Nanobody design against a BrnT family toxin

The target is a BrnT family toxin from an unclassified Sphingobium, possibly a single domain of it.

Target sequence: MRIEYDPSKRQKTLDARGLDFESIVMMFDRFHLIRTDERKDYGEVRYIMLGLLDERPVICVWTPRGDAIRVISMRIADDDEREIYWRELDRSR

Starting nanobody, numbered sequentially along the chain: QVQLVETGGGLVQPGGSLRLSCTASGFPSVLYTYTWYRQAPGKQRELVAVIVDEDPFTNYTDSVRGRFTISRDNTKNMVYLQMNSLKPEDTAVYYCNVNGRSSWGQGTQVTVSS

This is the structural model for those sequences.
């Protein structure tokens, strides 16, 4: 899987949150929810993924770029988002 | 109840082609990520290709890029993996999945041998 990102933002996110943009490939391997990001007109399709890294629910925003995934941001899910993740995982079983 | 059924595997010579199919039933109508994985004997299951349903985006592991094509037929709830220029290294059981669910089908065996 080909992944792009802003290297400075990747490093800041890794330092501040312990989350590596490269790890998005692992999020596809575990249960995840995905929707389009309709908060703004970005001029491009953006996806919001709620998935799992190191057994923790994570929100990742990304966009297609040709045949690559460009990672825009990554953060630990908040309490409401974590509850949604575990509830929907149970329902998916 | 989600069910995944993989078909289309077989024995093929190097350089040949196969088309794998995945039928998926029991899914509600929402945005999905469909994936093909493969597992060779003694190896871990690895991601091969992904397609995101709404405005179709595809991605591939580097070893298959340019040779394999993932596609979806929305009218039939089918996901396909077209495999061209097959190599012995592509020999594996192939599995499809939806949104990284923990339940797996039986898979379909692909054997590339002279």

All structures and effects described here come from computational prediction, and none is measured.

1. Consider N99L/G100L, which is predicted to weaken binding greatly relative to the starting design, the initial baseline. In the binder's CDR3, N99 hydrogen-bonds to target H32 through both backbone and side chain, and G100 pairs its backbone with that of target F31. Leucine has no polar side chain to replace the asparagine's and may crowd the glycine's place. The candidate has no reliable pose, so these explanations are inferences.

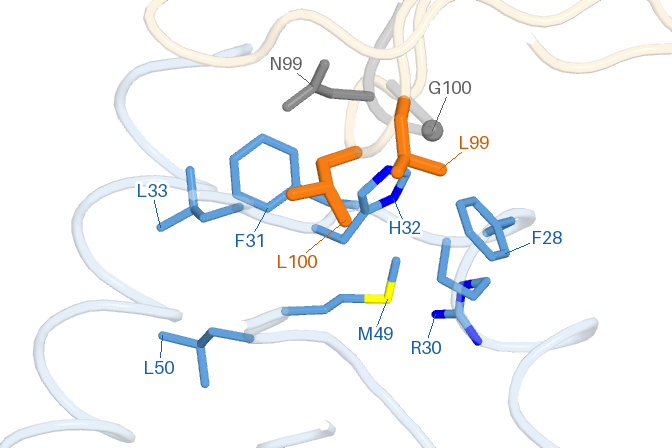
N99L/G100L is overlaid on the baseline pose near target F31 and H32, with old side chains in gray, new ones in orange and target residues in blue. The close-ups each come from a single predicted structure, whose polar contacts are dashed; the text goes by what most predictions agree on, which may be fewer bonds.

2. Flagging F57Q/N99M/G100Y, probably far looser than the baseline in the model. The same CDR3 pair changes, along with CDR2 residue F57, whose ring rests against target W62, P64, A68 and I69. Glutamine is plausibly a poor match for that nonpolar patch, but no dependable complex emerges and the loss cannot be divided among the changes.

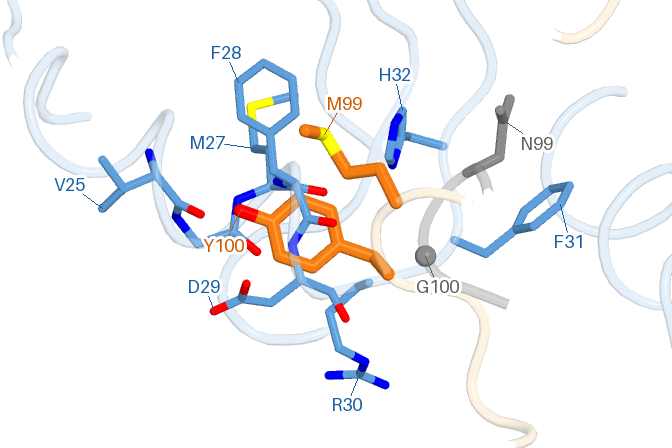
N99M and G100Y are overlaid on the baseline pose beside target F28, F31 and H32.

3. The L31V/G100D variant's predicted affinity sinks far below the baseline. Binder L31, in CDR1, lies against target I34 and R35, which a shorter valine may struggle to reach. Aspartate at 100 puts bulk and charge where the backbone meets target F31. The model finds no convincing pose even with N99 retained.

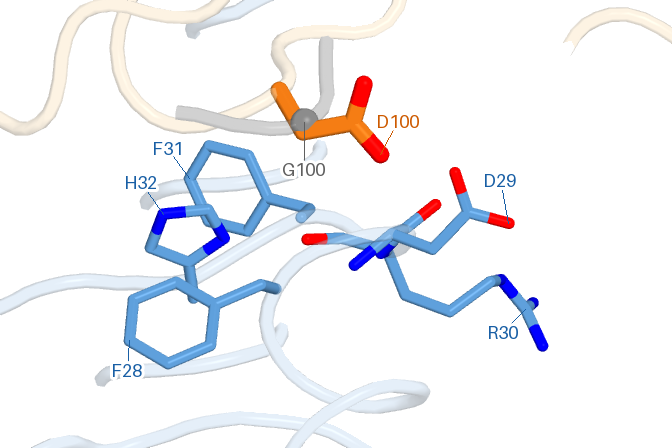
G100D is shown with target D29, R30, F31 and H32.

4. What is modeled here is P28T/S29L, and it appears to enhance binding greatly. Neither original CDR1 residue holds a steady contact with the target. T28 still has none, and L29 only grazes target L33. Elsewhere, binder F57 gains contact with target D67, while the backbone of binder N99 loses a hydrogen bond to target H32. These small shifts do not explain so large a gain, though replacing proline may let the loop settle differently. Both changes enter the baseline.

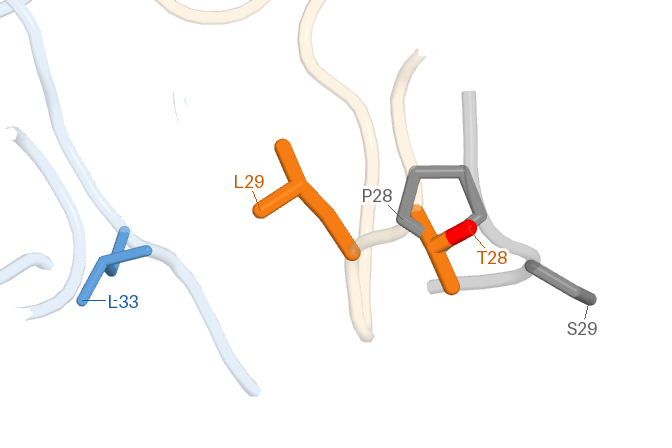
P28T/S29L is shown near target L33, with the previous binder overlaid on the new pose.

5. Consider Y32V/E54Y, which tends to leave predicted binding about where it is. Binder position 32 makes no lasting target contact as either residue. In CDR2, tyrosine at 54 reaches target T36, where glutamate engaged nothing, and binder N99 recovers its lost bond to target H32. Either these additions are worth little or Y32V offsets them. The baseline stands.

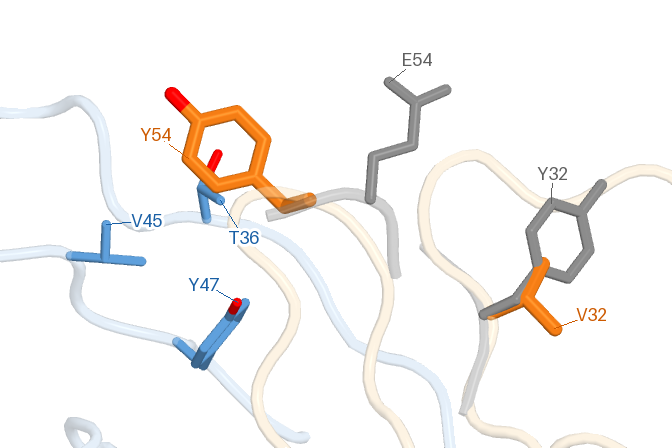
Y32V/E54Y is shown with target T36, V45 and Y47, the previous binder overlaid on the new pose.

6. Flagging V50A/N59P, expected to bind much more loosely than the baseline. Binder V50 packs against target F28, and binder N59 sits on target M1 while hydrogen-bonding to the backbone of target R2 and D67. Alanine offers the aromatic ring less surface, and proline cannot donate those bonds. Either could matter, but the candidate yields no trustworthy pose to inspect.

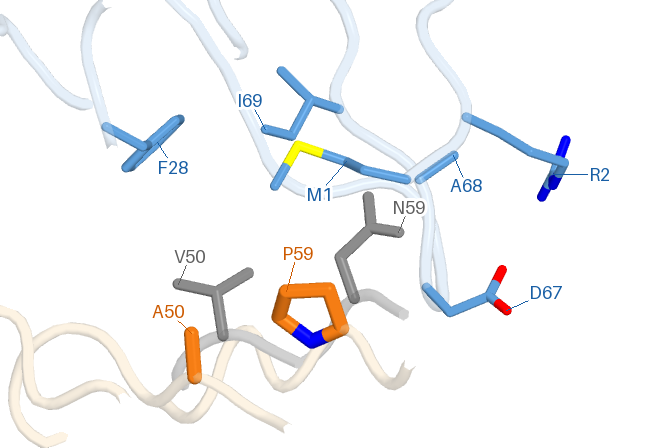
V50A/N59P is shown with target M1, R2, F28 and D67.

7. The D53S/E54Y/S102D variant's computed affinity falls well below the baseline, by a large margin. Binder positions 53 and 102 have no steady target contact before or after. Y54 lies against target T36 and Y47, binder D55 gains contacts with target V45 and Y47, and binder N99 again recovers its bond to target H32. Against this, binder V50 comes off target F28. That loss may contribute, but the contacts give no clear account of the drop.

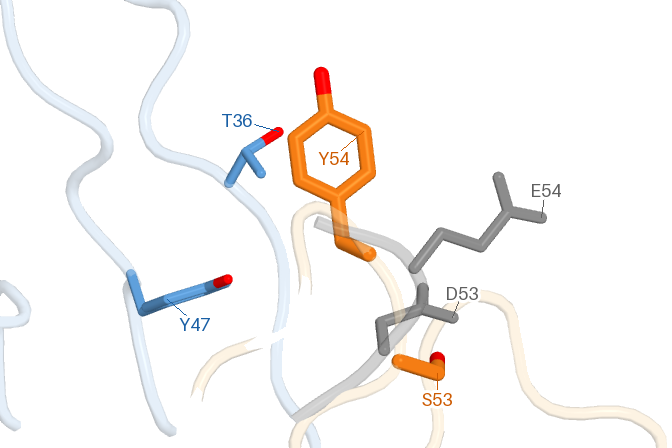
D53S and E54Y appear beside target T36 and Y47, with the previous binder overlaid on the new pose.

8. Modeled in this case is L29M/V50S/T58S, which appears to impair binding severely and leaves the pose uncertain. In the baseline, binder L29 and T58 only brush target L33 and D67, respectively. V50S is the likeliest suspect, since it puts a small polar group against target F28, although it is not tested alone.

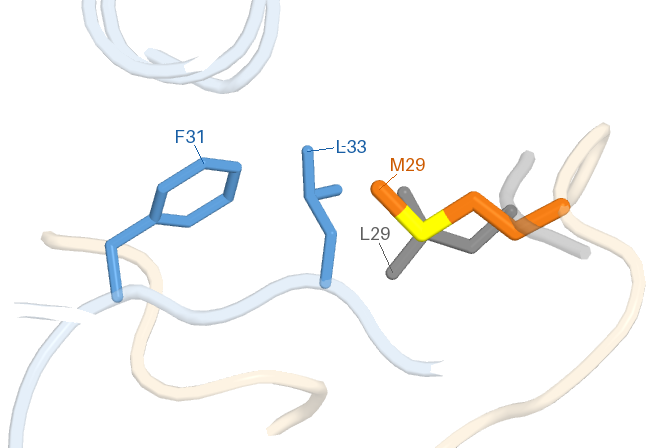
L29M is shown next to target F31 and L33.

9. Consider T33V/N59Y/N99F, which is expected to worsen binding sharply. Binder T33 touches target F28 and H32 and hydrogen-bonds to the latter. Valine keeps its shape but lacks the hydroxyl. The asparagines at 59 and 99, both bonded to target backbone, become bulky rings. No credible pose results, perhaps because these sites need compact polar groups.

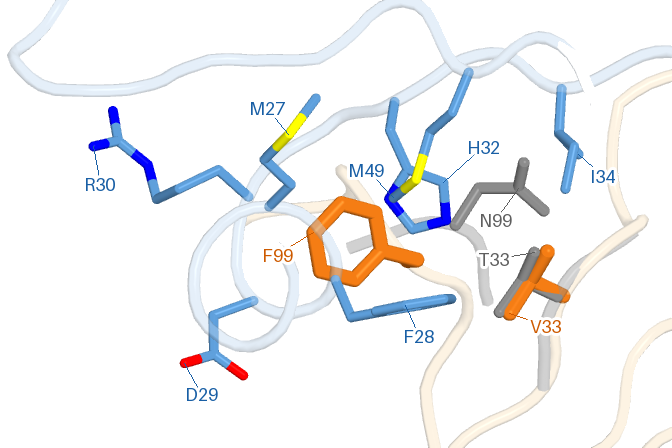
T33V and N99F are overlaid on the baseline pose near target F28, H32 and I34.

10. Flagging E54Y/P56D/R101S, predicted to be far tighter than the baseline. Y54 now spreads across target T36, V45 and Y47, a surface suited to an aromatic ring. Binder D55 packs against and hydrogen-bonds to target Y47, and binder T33 shifts from target F28 to I34. Position 56 stays free of steady contacts, while S101 gives up the arginine's packing and hydrogen bond at target S92. Since E54Y brings no net gain in candidates 5 and 7, its partners probably matter here, possibly because removing proline lets CDR2 seat the ring. All three changes join the baseline.

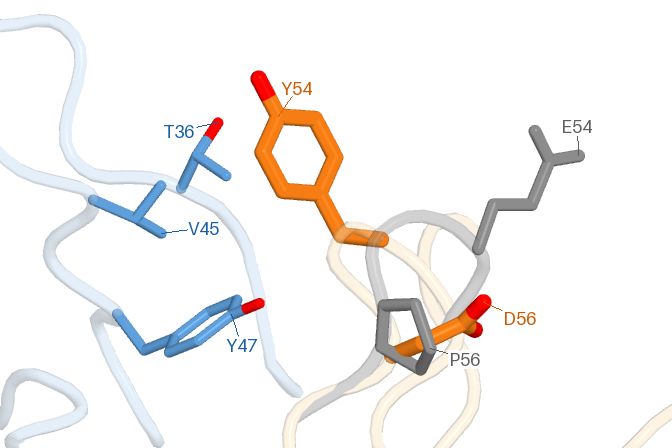
E54Y and P56D are shown with target T36, V45 and Y47, the previous binder overlaid on the new pose.

11. The F57N/N99R/G100D variant's affinity is predicted to drop far beneath the new baseline. Asparagine at 57 removes the ring that covers target W62 and P64, and two charged residues replace the neutral pair bonded to target F31 and H32. The model cannot place this binder with confidence, which suggests that the revised CDR2 does not make up for these changes.

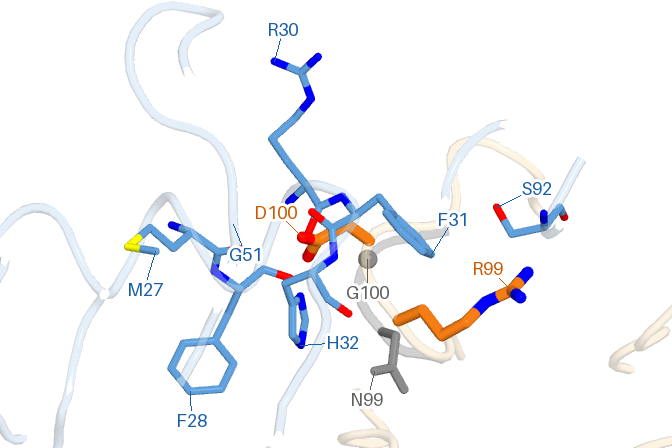
N99R and G100D are overlaid on the baseline pose near target R30, F31 and H32.

12. The model here is of L29I/F57R/N99R, and binding appears much weaker, again without a settled pose. L29I alters only a glancing contact with target L33. The arginines are more likely causes, one bringing charge to the nonpolar patch around target W62 and the other a long side chain to the bonding site at target H32. Keeping binder G100 is not enough.

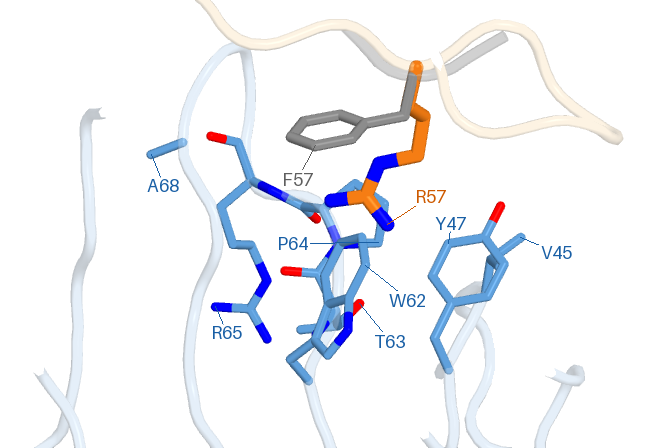
F57R is overlaid on the baseline pose among target Y47, W62, P64 and A68.

13. Consider T33V/Y54G/D55N, which tends to worsen predicted binding, plainly though not drastically. V33 packs against target F28, H32 and I34 but loses the threonine's hydrogen bond to H32. G54 abandons the tyrosine's contacts, while N55 keeps a hydrogen bond to target Y47 without the packing. Binder N99 gains contact with target H32, and binder F57 loses target D67. The pose survives, so the missing ring and hydroxyl seem helpful rather than essential.

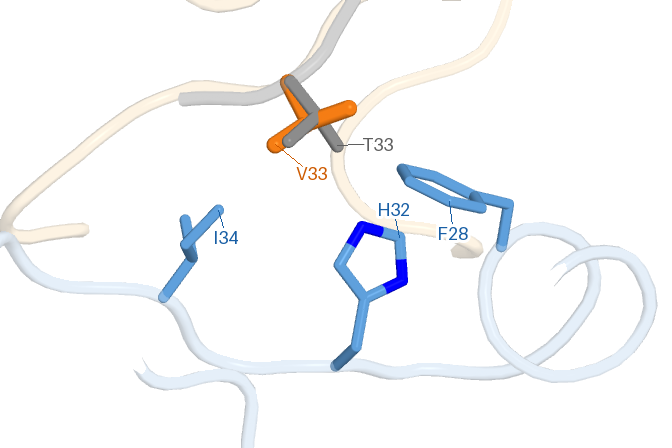
T33V is shown against target F28, H32 and I34.

14. Flagging L31H/Y54F/F57M, computed to be looser than the baseline. H31 retains target I34 and R35 but loses the leucine's contact with target Y47. F54 keeps target T36 and Y47 and trades V45 for R35. M57 holds target W62, P64 and I69 and adds Y47, but releases D67 and A68. Among other shifts, binder V52 leaves target W62 and binder N59 loses its bond to target R2. Methionine seems able to occupy the nonpolar patch, though the combined fit is apparently poorer.

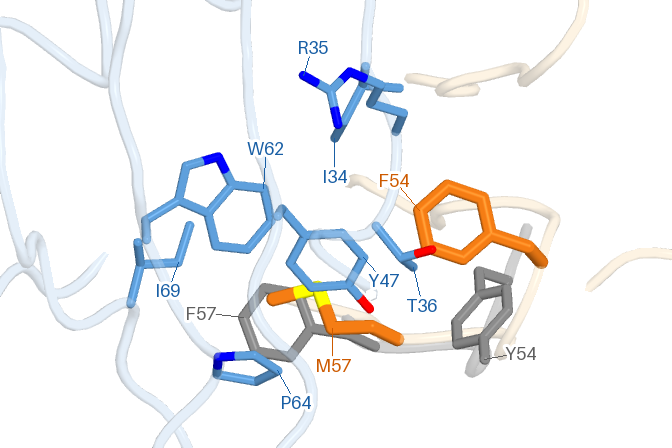
Y54F and F57M are shown with target R35, T36, Y47, W62, P64 and I69.

15. The N59P/G100V variant's modeled affinity lies far below the baseline. P59 still touches target M1 but has no hydrogen bonds to the backbone of target R2 or D67. V100 rests against target D29 and R30, and the backbone pairing with target F31 is gone. Binder V2 picks up target S92, while binder Y54 slips off target V45 and Y47 and binder T33 off target I34. The new packing seems a poor exchange for the bonds lost at both sites.

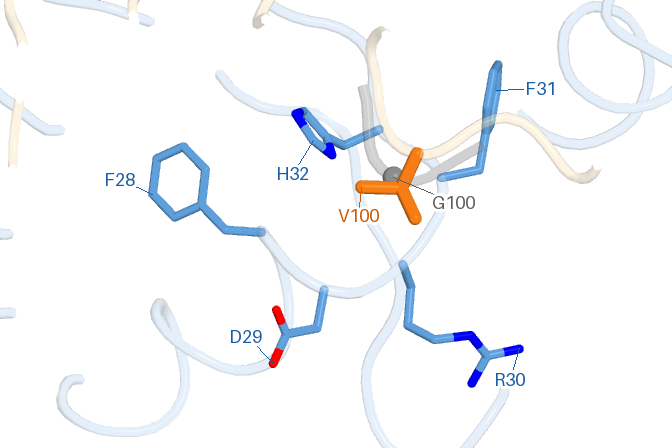
G100V is shown with target D29, R30 and F31.

16. What is modeled here is L29I/V50N/G100S, and it appears to impair binding greatly. Beyond altering the light touch on target L33, it sets a polar amide against target F28 and adds a small side chain where the binder pairs with target F31. No reliable pose is found. Even serine may be too much at 100, but V50N could equally be responsible.

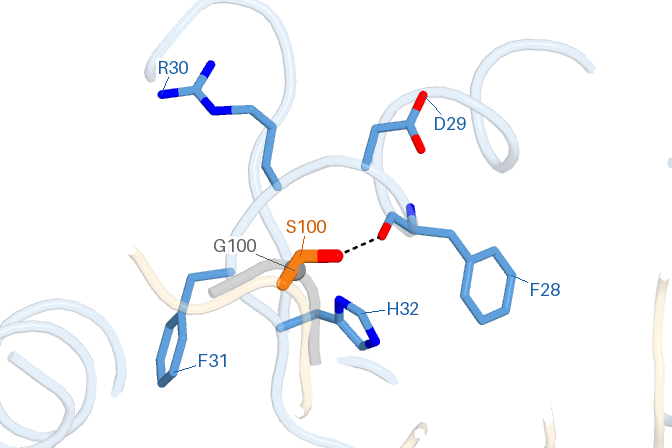
G100S is shown beside target F28, R30 and F31.

The best design is candidate 10, which carries P28T/S29L/E54Y/P56D/R101S. It has a confidently modeled interface and is predicted to bind far better than the starting nanobody.

Final sequence: QVQLVETGGGLVQPGGSLRLSCTASGFTLVLYTYTWYRQAPGKQRELVAVIVDYDDFTNYTDSVRGRFTISRDNTKNMVYLQMNSLKPEDTAVYYCNVNGSSSWGQGTQVTVSS

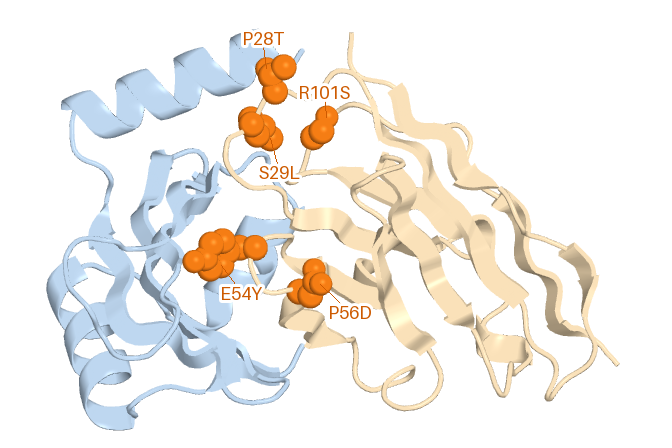
The final complex shows the target in pale blue, the binder in pale orange and side chains that differ from the start as orange spheres.

The predictions favor a binder that keeps N99 and G100 bonded to target H32 and F31, a nonpolar V50 against target F28, and the amide of N59 on the backbone of target R2 and D67. Every candidate that alters one of these binder positions fares far worse, although each carries other changes too. Framework residues, left unvaried, also contribute contacts: binder Y37 bonds to target D29, L47 meets target M1, and R65 forms a salt bridge with target D67 while lying close to the like-charged target R2.

The surface around target Y47 and W62 appears to want aromatic and nonpolar cover, supplied by binder F57, V52, L31 and, with suitable neighbors, Y54. Small polar residues supply hydrogen bonds, binder T33 to target H32 and binder D55 to target Y47. The predictions argue against any of the tested side chains at binder 100, bulk or charge at 99, smaller or polar residues at 50, proline or tyrosine at 59, and polar or charged residues at 57. Both gains come from changes at loop positions with little or no prior target contact, or alongside the dispensable contact of binder R101, and both remove a proline. That favors exploring the loops around the main contacts while preserving the contacts themselves.